User: The target is the EAL domain of the Bacillus subtilis signaling protein YkoW: KLNQEMVLREAIENDRFVLHYQPQFSVKKQKMTGAEALIRLVTPDGQLRPPGEFIGVAEETGLIIDIGKWIIDEACKQARIWHDKGYDLSVAINISARQFQSKDLIPLIKDTLNKYQLPPQLLEVEVTESMTMDNLNHSKKVLSSLTELGIRISIDDFGTGHSSLSYLKDFPIHRLKIDKSFIDDIQTHPKSEQITGAIIAMGHQLSLQVIAEGVENAAQKQLLFEKGCDHLQGFFFSRPIPPEQFEQFIIEQP

The starting minibinder is: DDKKSAMIALKLIMALARFYKNGGSDEELIKIIKKIFKEGVDILSAENARMALEVLRIIFGDVSEEHKEEFKEIEEELERIIQ

Predicted structure:
């Protein structure tokens, strides 16, 4: 663990991170309309490590704050590059609990949007219900500030917390994310299909768009389409890939 | 109120769905459901209560015999709202 911390400090100091992007497909538009930015650690020998191998240590040590600054800057830069090329795609980034509680998050995002002159609607922030639980007044300020900036908010991990969601009634949360565990057996288990359909229906009653992740095959895609899901993401469409490779998907769309 | 009803229903459905997919403690699920009920079971529309009840019934066979009476009470509360 101490050794992992030193590896991360060295990676931060030597700029050994990249972002890969996973396409988000719009069912209504029948094309890619977004990308989730997913960090990778680059080892000295050129290997890529996924966030599951280092994010936990980064959160424990507080290094996630520095990594998060890099992610926000890099994602906004890439979104601006795509905007300049006429690709107008939204880019979603994940915010850690430590970042969410930091008093510097909103100023950082404001400064970064201004630095790259990025239209705010091209940035989406993914948050979890649980990360708001430690300081409700601060959480309301953060969410309100994001919406006032014009940034879209996606909520993940919904229904796992014990917090009252009545405080969120004033926030224009844009999208509900349904994780892979709800998707992986819907084509073979009628009960799973029924449960997933109920989640989508309730999301729509809340005026949320719904994105399902972990789509691996055409049967899952078709069932989610029939249940009214708005966006789809998963290996059926693409793995997370470098931005140059991602641009091939953009160029090949109608 | 319609959005509050939908929010309560979604919280119930998500808690039940996560239990169905991941398993877990019957006791913890019951605590979560009872907390959600205190927040606003009386706000639930009949339609949203019916949807939550459908999901509850999907998982009912998976709960332990020890806690089946508590799940029955939850079922009855939702049925009361549907009436």
């Amino acid at each position: 663990k101490l050794n992992q911390e030193m590896v991360l400090r060295e990676a931060i100091e030597n700029d050994r991170f990249v972002l890969h992007y996973q396409p988000q497909f719009s069912v209504k538009k029948q094309k890619m309309t977004g990308a989730e930015a997913l960090i990778r650690l680059v080892t000295p020998d050129g290997q890529l490590r996924p966030p599951g191998e280092f994010i936990g240590v980064a959160e424990e040590t507080g290094l996630i704050i520095d990594i998060g600054k890099w992610i926000i800057d890099e994602a906004c830069k890439q979104a601006r590059i795509w905007h300049d090329k006429g690709y107008d795609l939204s880019v979603a980034i994940n915010i850690s609990a430590r970042q969410f509680q930091s008093k510097d998050l909103i100023p950082l995002i404001k400064d970064t949007l201004n630095k790259y002159q990025l239209p705010p609607q091209l940035l989406e922030v993914e948050v979890t219900e649980s990360m708001t639980m430690d300081n409700l007044n601060h959480s309301k300020k953060v969410l309100s500030s994001l919406t006032e900036l014009g940034i879209r908010i996606s909520i993940d991990d919904f229904g796992t917390g014990h917090s009252s969601l009545s405080y969120l009634k004033d926030f224009p949360i844009h999208r509900l994310k349904i994780d892979k565990s709800f998707i992986d057996d819907i084509q073979t288990h009628p009960k799973s299909e029924q449960i997933t359909g109920a989640i989508i229906a309730m999301g729509h009653q809340l005026s949320l768009q719904v994105i399902a992740e972990g789509v691996e095959n055409a049967a899952q895609k078709q069932l989610l389409f029939e249940k009214g899901c708005d966006h789809l993401q998963g290996f059926f469409f693409s793995r997370p890939i470098p931005p140059e490779q991602f641009e091939q998907f953009i160029i090949e769309q109608p | 109120d319609d959005k509050k009803s939908a929010m309560i229903a979604l919280k119930l459905i998500m808690a039940l769905a996560r239990f169905y997919k991941n398993g877990g403690s019957d006791e913890e699920l019951i605590k979560i459901i009872k907390k959600i009920f205190k927040e606003g079971v009386d706000i639930l529309s009949a339609e949203n209560a019916r949807m939550a009840l459908e999901v509850l019934r999907i998982i009912f066979g998976d709960v332990s015999e020890e806690h089946k009476e508590e799940f029955k009470e939850i079922e009855e509360e939702l049925e009361r709202i549907i009436q």

Model: All structures here are computer models, and the effects on binding are estimates that no experiment has tested.

User: With the starting design as the template, what does A6D/K35R do? Binder Ala6 rests against target Gln205 and Leu206, and Lys35 against target His162.

Model: It comes out behind in the prediction. Asp6 hydrogen-bonds to the target's Gln205 and Arg35 to its Gly161 backbone, but binder Ile13 and Met51 lose target Ala198. Placing a carboxylate beside greasy side chains may cost more than those bonds repay.

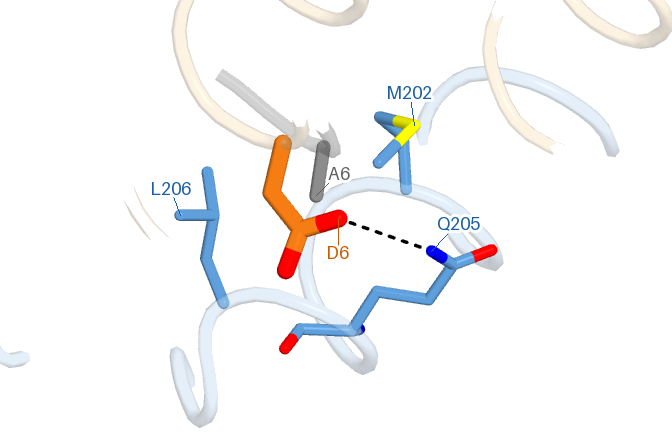
A6D near Met202, Gln205 and Leu206, with the old side chain gray, the new one orange and target residues blue. Here and below, any dashes link polar atoms that lie close in one sampled model; the discussion ignores those that don't recur across predictions.

User: What about K35T/M51I? Besides Lys35, this replaces Met51, which lies on the target's Ala198, Ala201 and Met202 from the binder's third helix.

Model: The prediction is about level, so the template stays. Thr35 has no stable partner, while Ile51 retains target Ala198 and Met202. The contacts with target His162 and Ala201 seem dispensable.

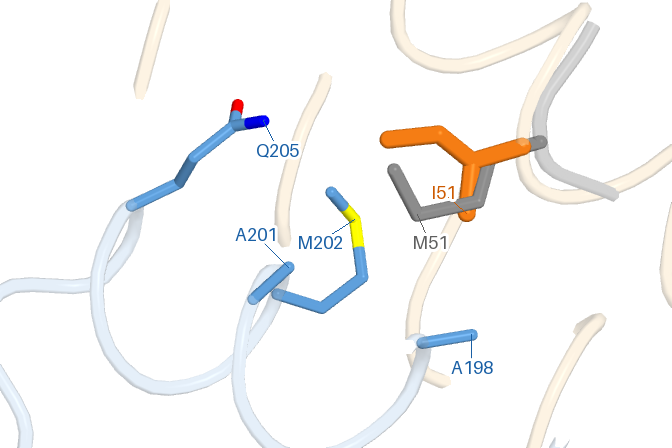
M51I beside target Ala198, Ala201 and Met202.

User: And M7L/R18K? Met7 touches target Phe158, Leu165 and Leu206. Arg18 pairs with target Asp179, hydrogen-bonds to the Phe158 backbone and meets Asp157, Thr160 and Phe182.

Model: The score hardly moves. Leu7 sits on target Leu168 and Leu206. Lys18 keeps the backbone bond and forms a salt bridge with target Asp157 instead, so either positive side chain appears to suit this acidic loop.

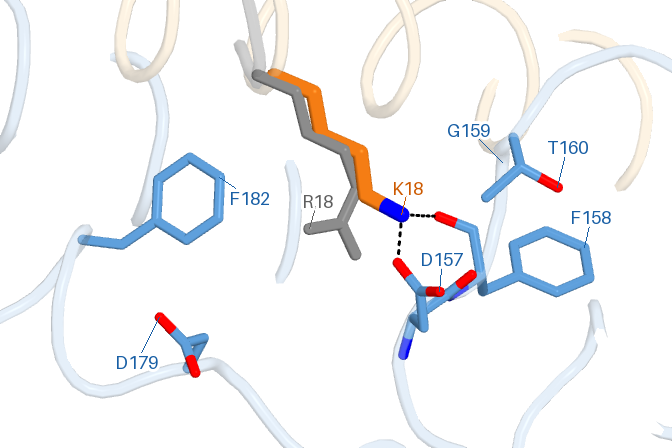
R18K among target Asp157, Phe158 and Asp179.

User: How does K21Y/V55W fare? Lys21 lies on target Phe182, pairs with Asp185 and hydrogen-bonds to Ser192. Val55 only grazes target Ile195 and Ala198.

Model: It is far inferior by the score. Tyr21 keeps the hydrogen bond but loses the salt bridge. Trp55 reaches target Lys191 and Ile195, while binder Ile58 loses target Gln194 and Ile195. Lost charge, crowding or both could be responsible.

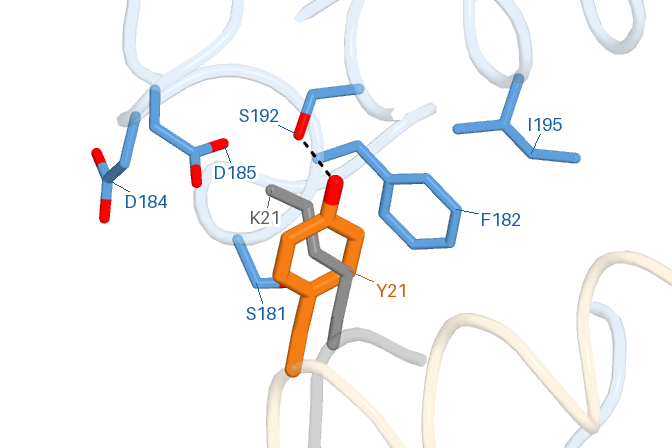
K21Y near target Phe182, Asp185 and Ser192.

User: I13V/K21E reverses that lysine's charge and shortens Ile13, which covers target Ala198 and Met202. What follows?

Model: The predicted effect is negative. Val13 retains only target Met202, and Glu21 sits close to target Asp185. Repulsion and thinner packing are both plausible causes.

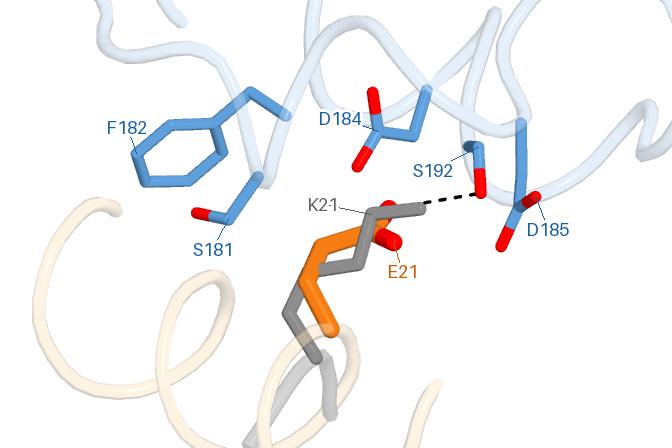
K21E near target Phe182, Asp185 and Ser192.

User: What of K11E/E39D? Lys11 leans on target Phe158 and hydrogen-bonds to the Ser163 backbone. Glu39 skims the target's loop from His162 to Ser164.

Model: This variant roughly ties with the template. Glu11 bonds to the target's Gly159 backbone despite the like charge of nearby Glu129, and Asp39 stays peripheral. A positive charge at 11 seems optional.

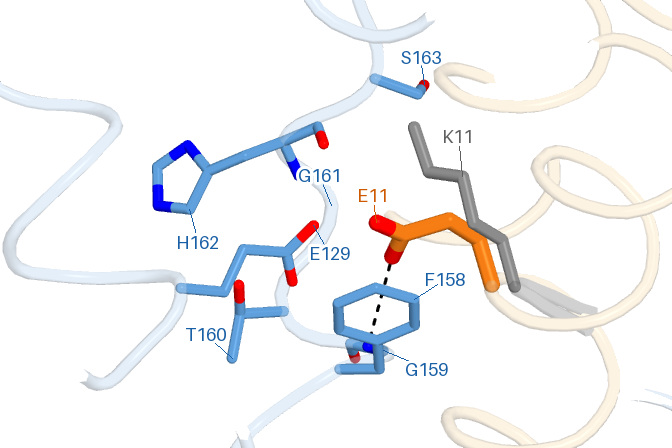
K11E with target Glu129, Phe158, Gly159 and Ser163.

User: And K3Y/L10V? Lys3 brushes target Leu206 and Ser207, while Leu10 nestles among target Phe158, Ile199, Met202 and Leu206.

Model: It falls far behind in the prediction. Tyr3 settles against target Lys169 and Leu206, but Val10 no longer reaches Ile199, and binder Ile13 and Met51 lose target Ala198. Valine probably underfills this hydrophobic hollow, though the change is not isolated.

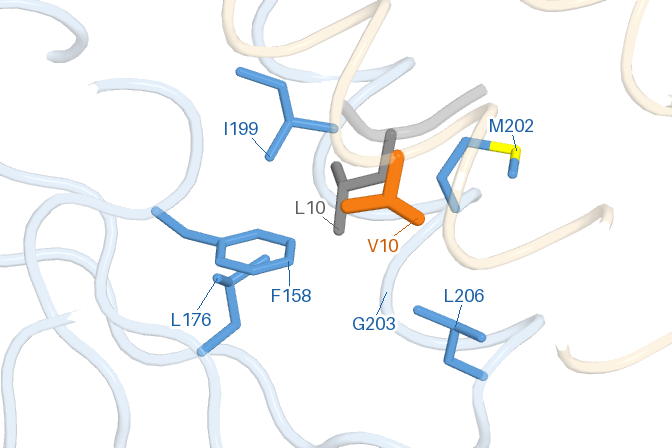
L10V among target Phe158, Ile199, Met202 and Leu206.

User: K3R/A9G alters that same Lys3 and removes Ala9's methyl group from target Met202. Does it matter?

Model: The predicted effect is negligible. Arg3 hydrogen-bonds to the target backbone at Lys169, Phe171 and Leu206, while Gly9 scarcely meets Met202. The changes may offset each other, or both may matter little.

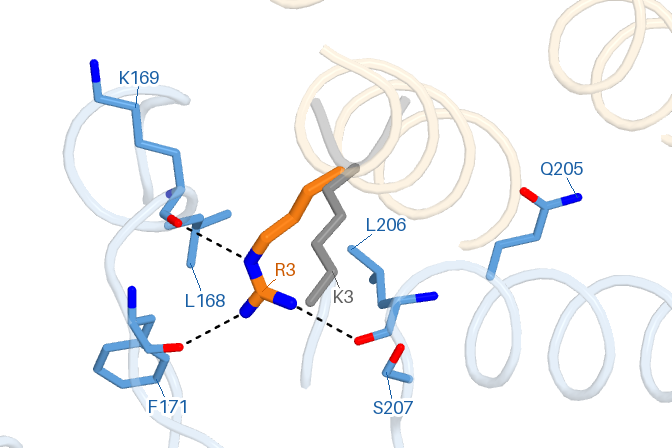
K3R near target Lys169, Phe171 and Leu206.

User: What happens with A17R/R18F? Ala17 sits on target Phe182, next to Arg18 and its salt bridge to target Asp179.

Model: The predicted effect is strongly negative. Arg17 hydrogen-bonds to target Ser181 and touches Phe182 and Ile195, but Phe18 finds no lasting partner, and binder Leu10, Lys11 and Ile13 each lose a contact. Losing the charged anchor likely hurts, and bulk at 17 may disturb the helix's fit.

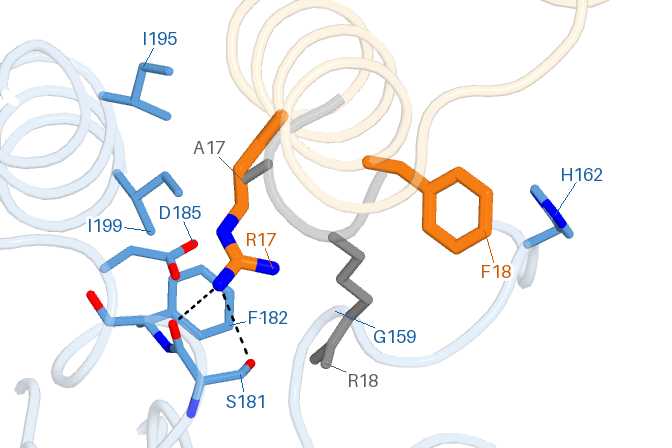
A17R/R18F with target Gly159, Ser181, Phe182 and Ile195.

User: How about E39M/V55K? Glu39 only skirts the target's loop around Ser163, and Val55 its helix around Ala198.

Model: The variant is inferior by the score. Met39 gains target Tyr167 and Lys55 target Ala198, but binder Ala6, Ile13 and Tyr20 each lose a contact along that target helix. As with tryptophan, a longer residue at 55 may interfere with neighboring packing.

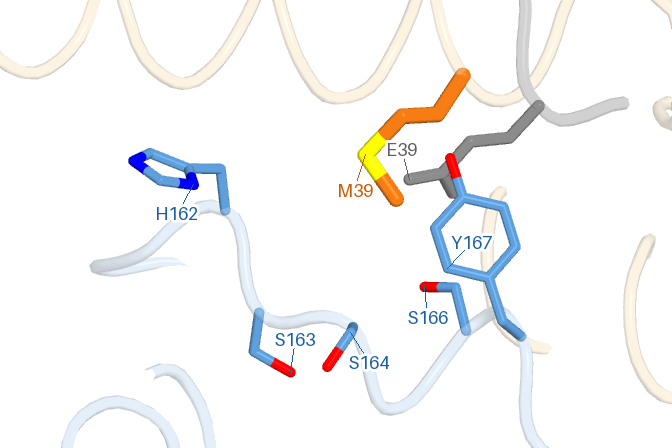
E39M near target Ser163, Ser164 and Tyr167.

User: And K3M/R18I, replacing Lys3 at the edge of target Leu206 and Arg18 on the acidic loop?

Model: This one comes out behind in the prediction. Met3 rests on target Leu206, and Ile18 touches only target Thr160. The lost salt bridge and backbone bond are the likely cause, since isoleucine's side chain can make neither.

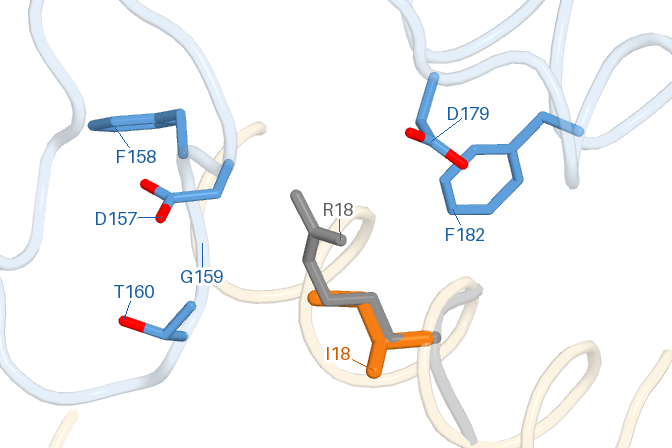
R18I with target Asp157, Thr160 and Asp179.

User: What does K11I/R18S do? Both old residues touch target Phe158 and hydrogen-bond to its loop.

Model: By the score it is greatly inferior. Ile11 shifts to target Leu168, Ser18 just grazes target Phe182, and binder Met14 loses Phe182. Serine is probably too short, and lacks the charge, to hold the loop, though Ile11 may share the blame.

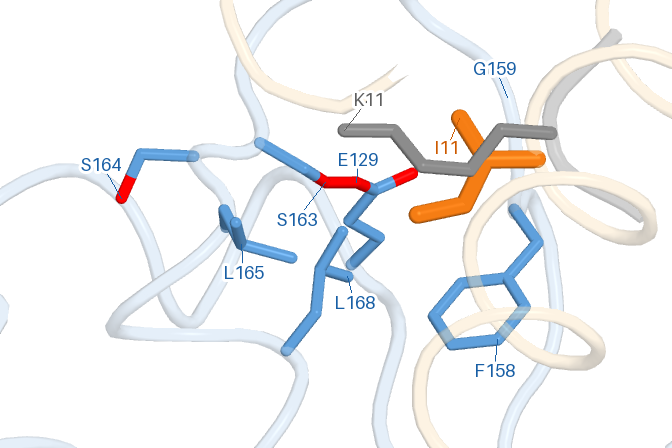
K11I near target Phe158, Ser163 and Leu168.

User: What about A17G/I32R? Ala17 contacts target Phe182, and Ile32, on the binder's second helix, lightly touches target His162.

Model: It comes out ahead in the prediction and becomes the template. Gly17 makes only glancing contact with target Phe182 and Ile195, as does Arg32 with target Gly159. Binder Leu10 loses target Leu206, and Arg18 loses target Asp157. These contacts do not explain the gain.

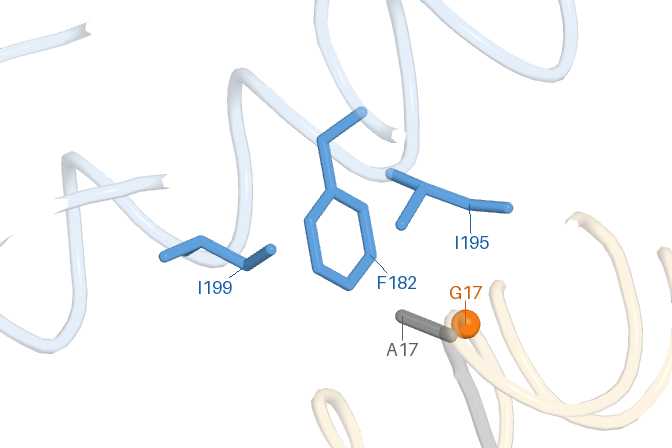
A17G beside target Phe182, Ile195 and Ile199.

User: On that template, how does K4Y/R32T do? Lys4 lies against the like-charged target Lys169, and Arg32 is just within reach of target Gly159.

Model: The score is about the same, so neither change is kept. Tyr4 lies on target Leu165 and Lys169, while Thr32 has no persistent contact. Arg32 seems inessential, unless relieving the repulsion at 4 masks its loss.

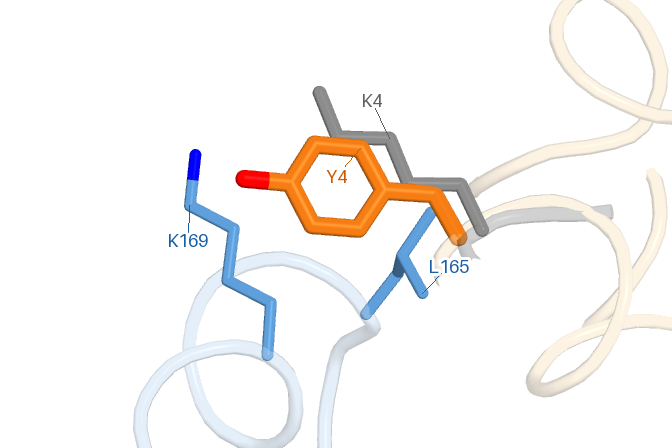
K4Y beside target Leu165 and Lys169.

User: And K3Y/A6H? Here Lys3 rests on target Leu206, and Ala6 on target Gln205 and Leu206.

Model: The predicted effect is roughly neutral. Tyr3 adds target Leu168 and Lys169, and His6 adds target Met202 and a hydrogen bond to Gln205, but binder Ile13, Lys21 and Asn48 each lose a contact. Tolerance of Tyr3 here points toward Val10 as the earlier problem in K3Y/L10V.

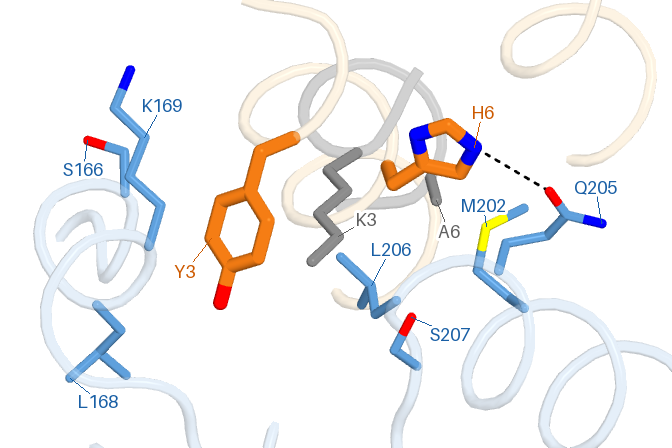
K3Y/A6H near target Leu168, Lys169, Gln205 and Leu206.

User: What does M7F/M51V give? Met7 now touches target Phe158, Leu168 and Leu206, and Met51 target Ala198, Ala201 and Met202.

Model: It is superior by the score and becomes the template. Phe7 spreads across target Phe158, Ser163, Ser164, Leu165, Tyr167 and Leu168, while Val51 keeps target Ala198 and Met202. Binder Glu39 also gains a hydrogen bond to the target's Leu165 backbone. The ring plausibly fills this largely hydrophobic patch better, although Val51 may contribute.

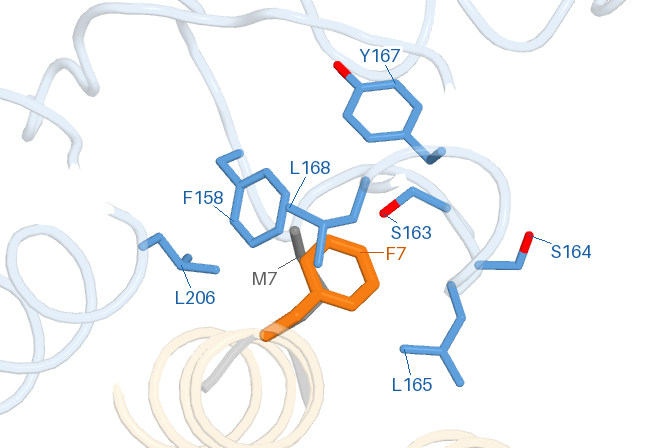
M7F among target Phe158, Leu165, Tyr167 and Leu168.

User: Which design is best overall, and what does this target want?

Model: The best in the prediction carries M7F/A17G/I32R/M51V: DDKKSAFIALKLIMALGRFYKNGGSDEELIKRIKKIFKEGVDILSAENARVALEVLRIIFGDVSEEHKEEFKEIEEELERIIQ

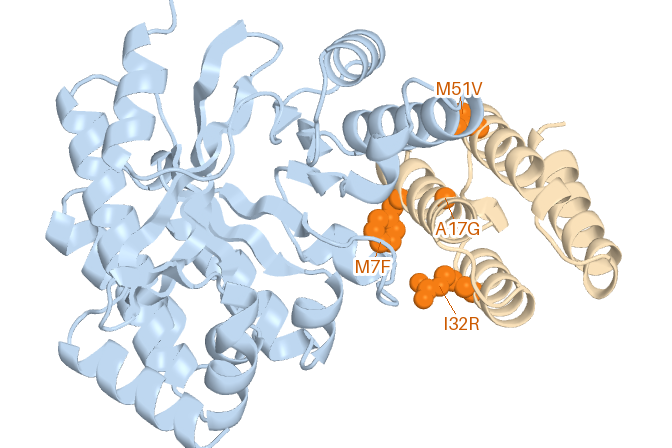
The whole final complex, with the target pale blue, the binder pale orange and side chains that differ from the start as orange spheres.

The predictions favor a hydrophobic face on the binder's first helix: an aromatic ring at 7, with Leu10, Ile13 and Met14 covering the target's Phe158, Phe182, Ala198, Ile199 and Met202. On the third helix, a compact hydrophobic residue suffices at 51, and Ile58 rests on target Ile195.

They also favor positive side chains facing the target's aspartates: arginine or lysine at 18, near Asp157 and Asp179, and lysine at 21, near Asp184 and Asp185. Extra contacts from binder positions 3, 4 and 6 bring no clear predicted gain.

Changes to avoid appear to be removing the charge at 18 or 21, shortening 10 or 13, placing an acid at 6, and enlarging 17 or 55. Because every variant pairs two changes, these individual preferences remain inferences.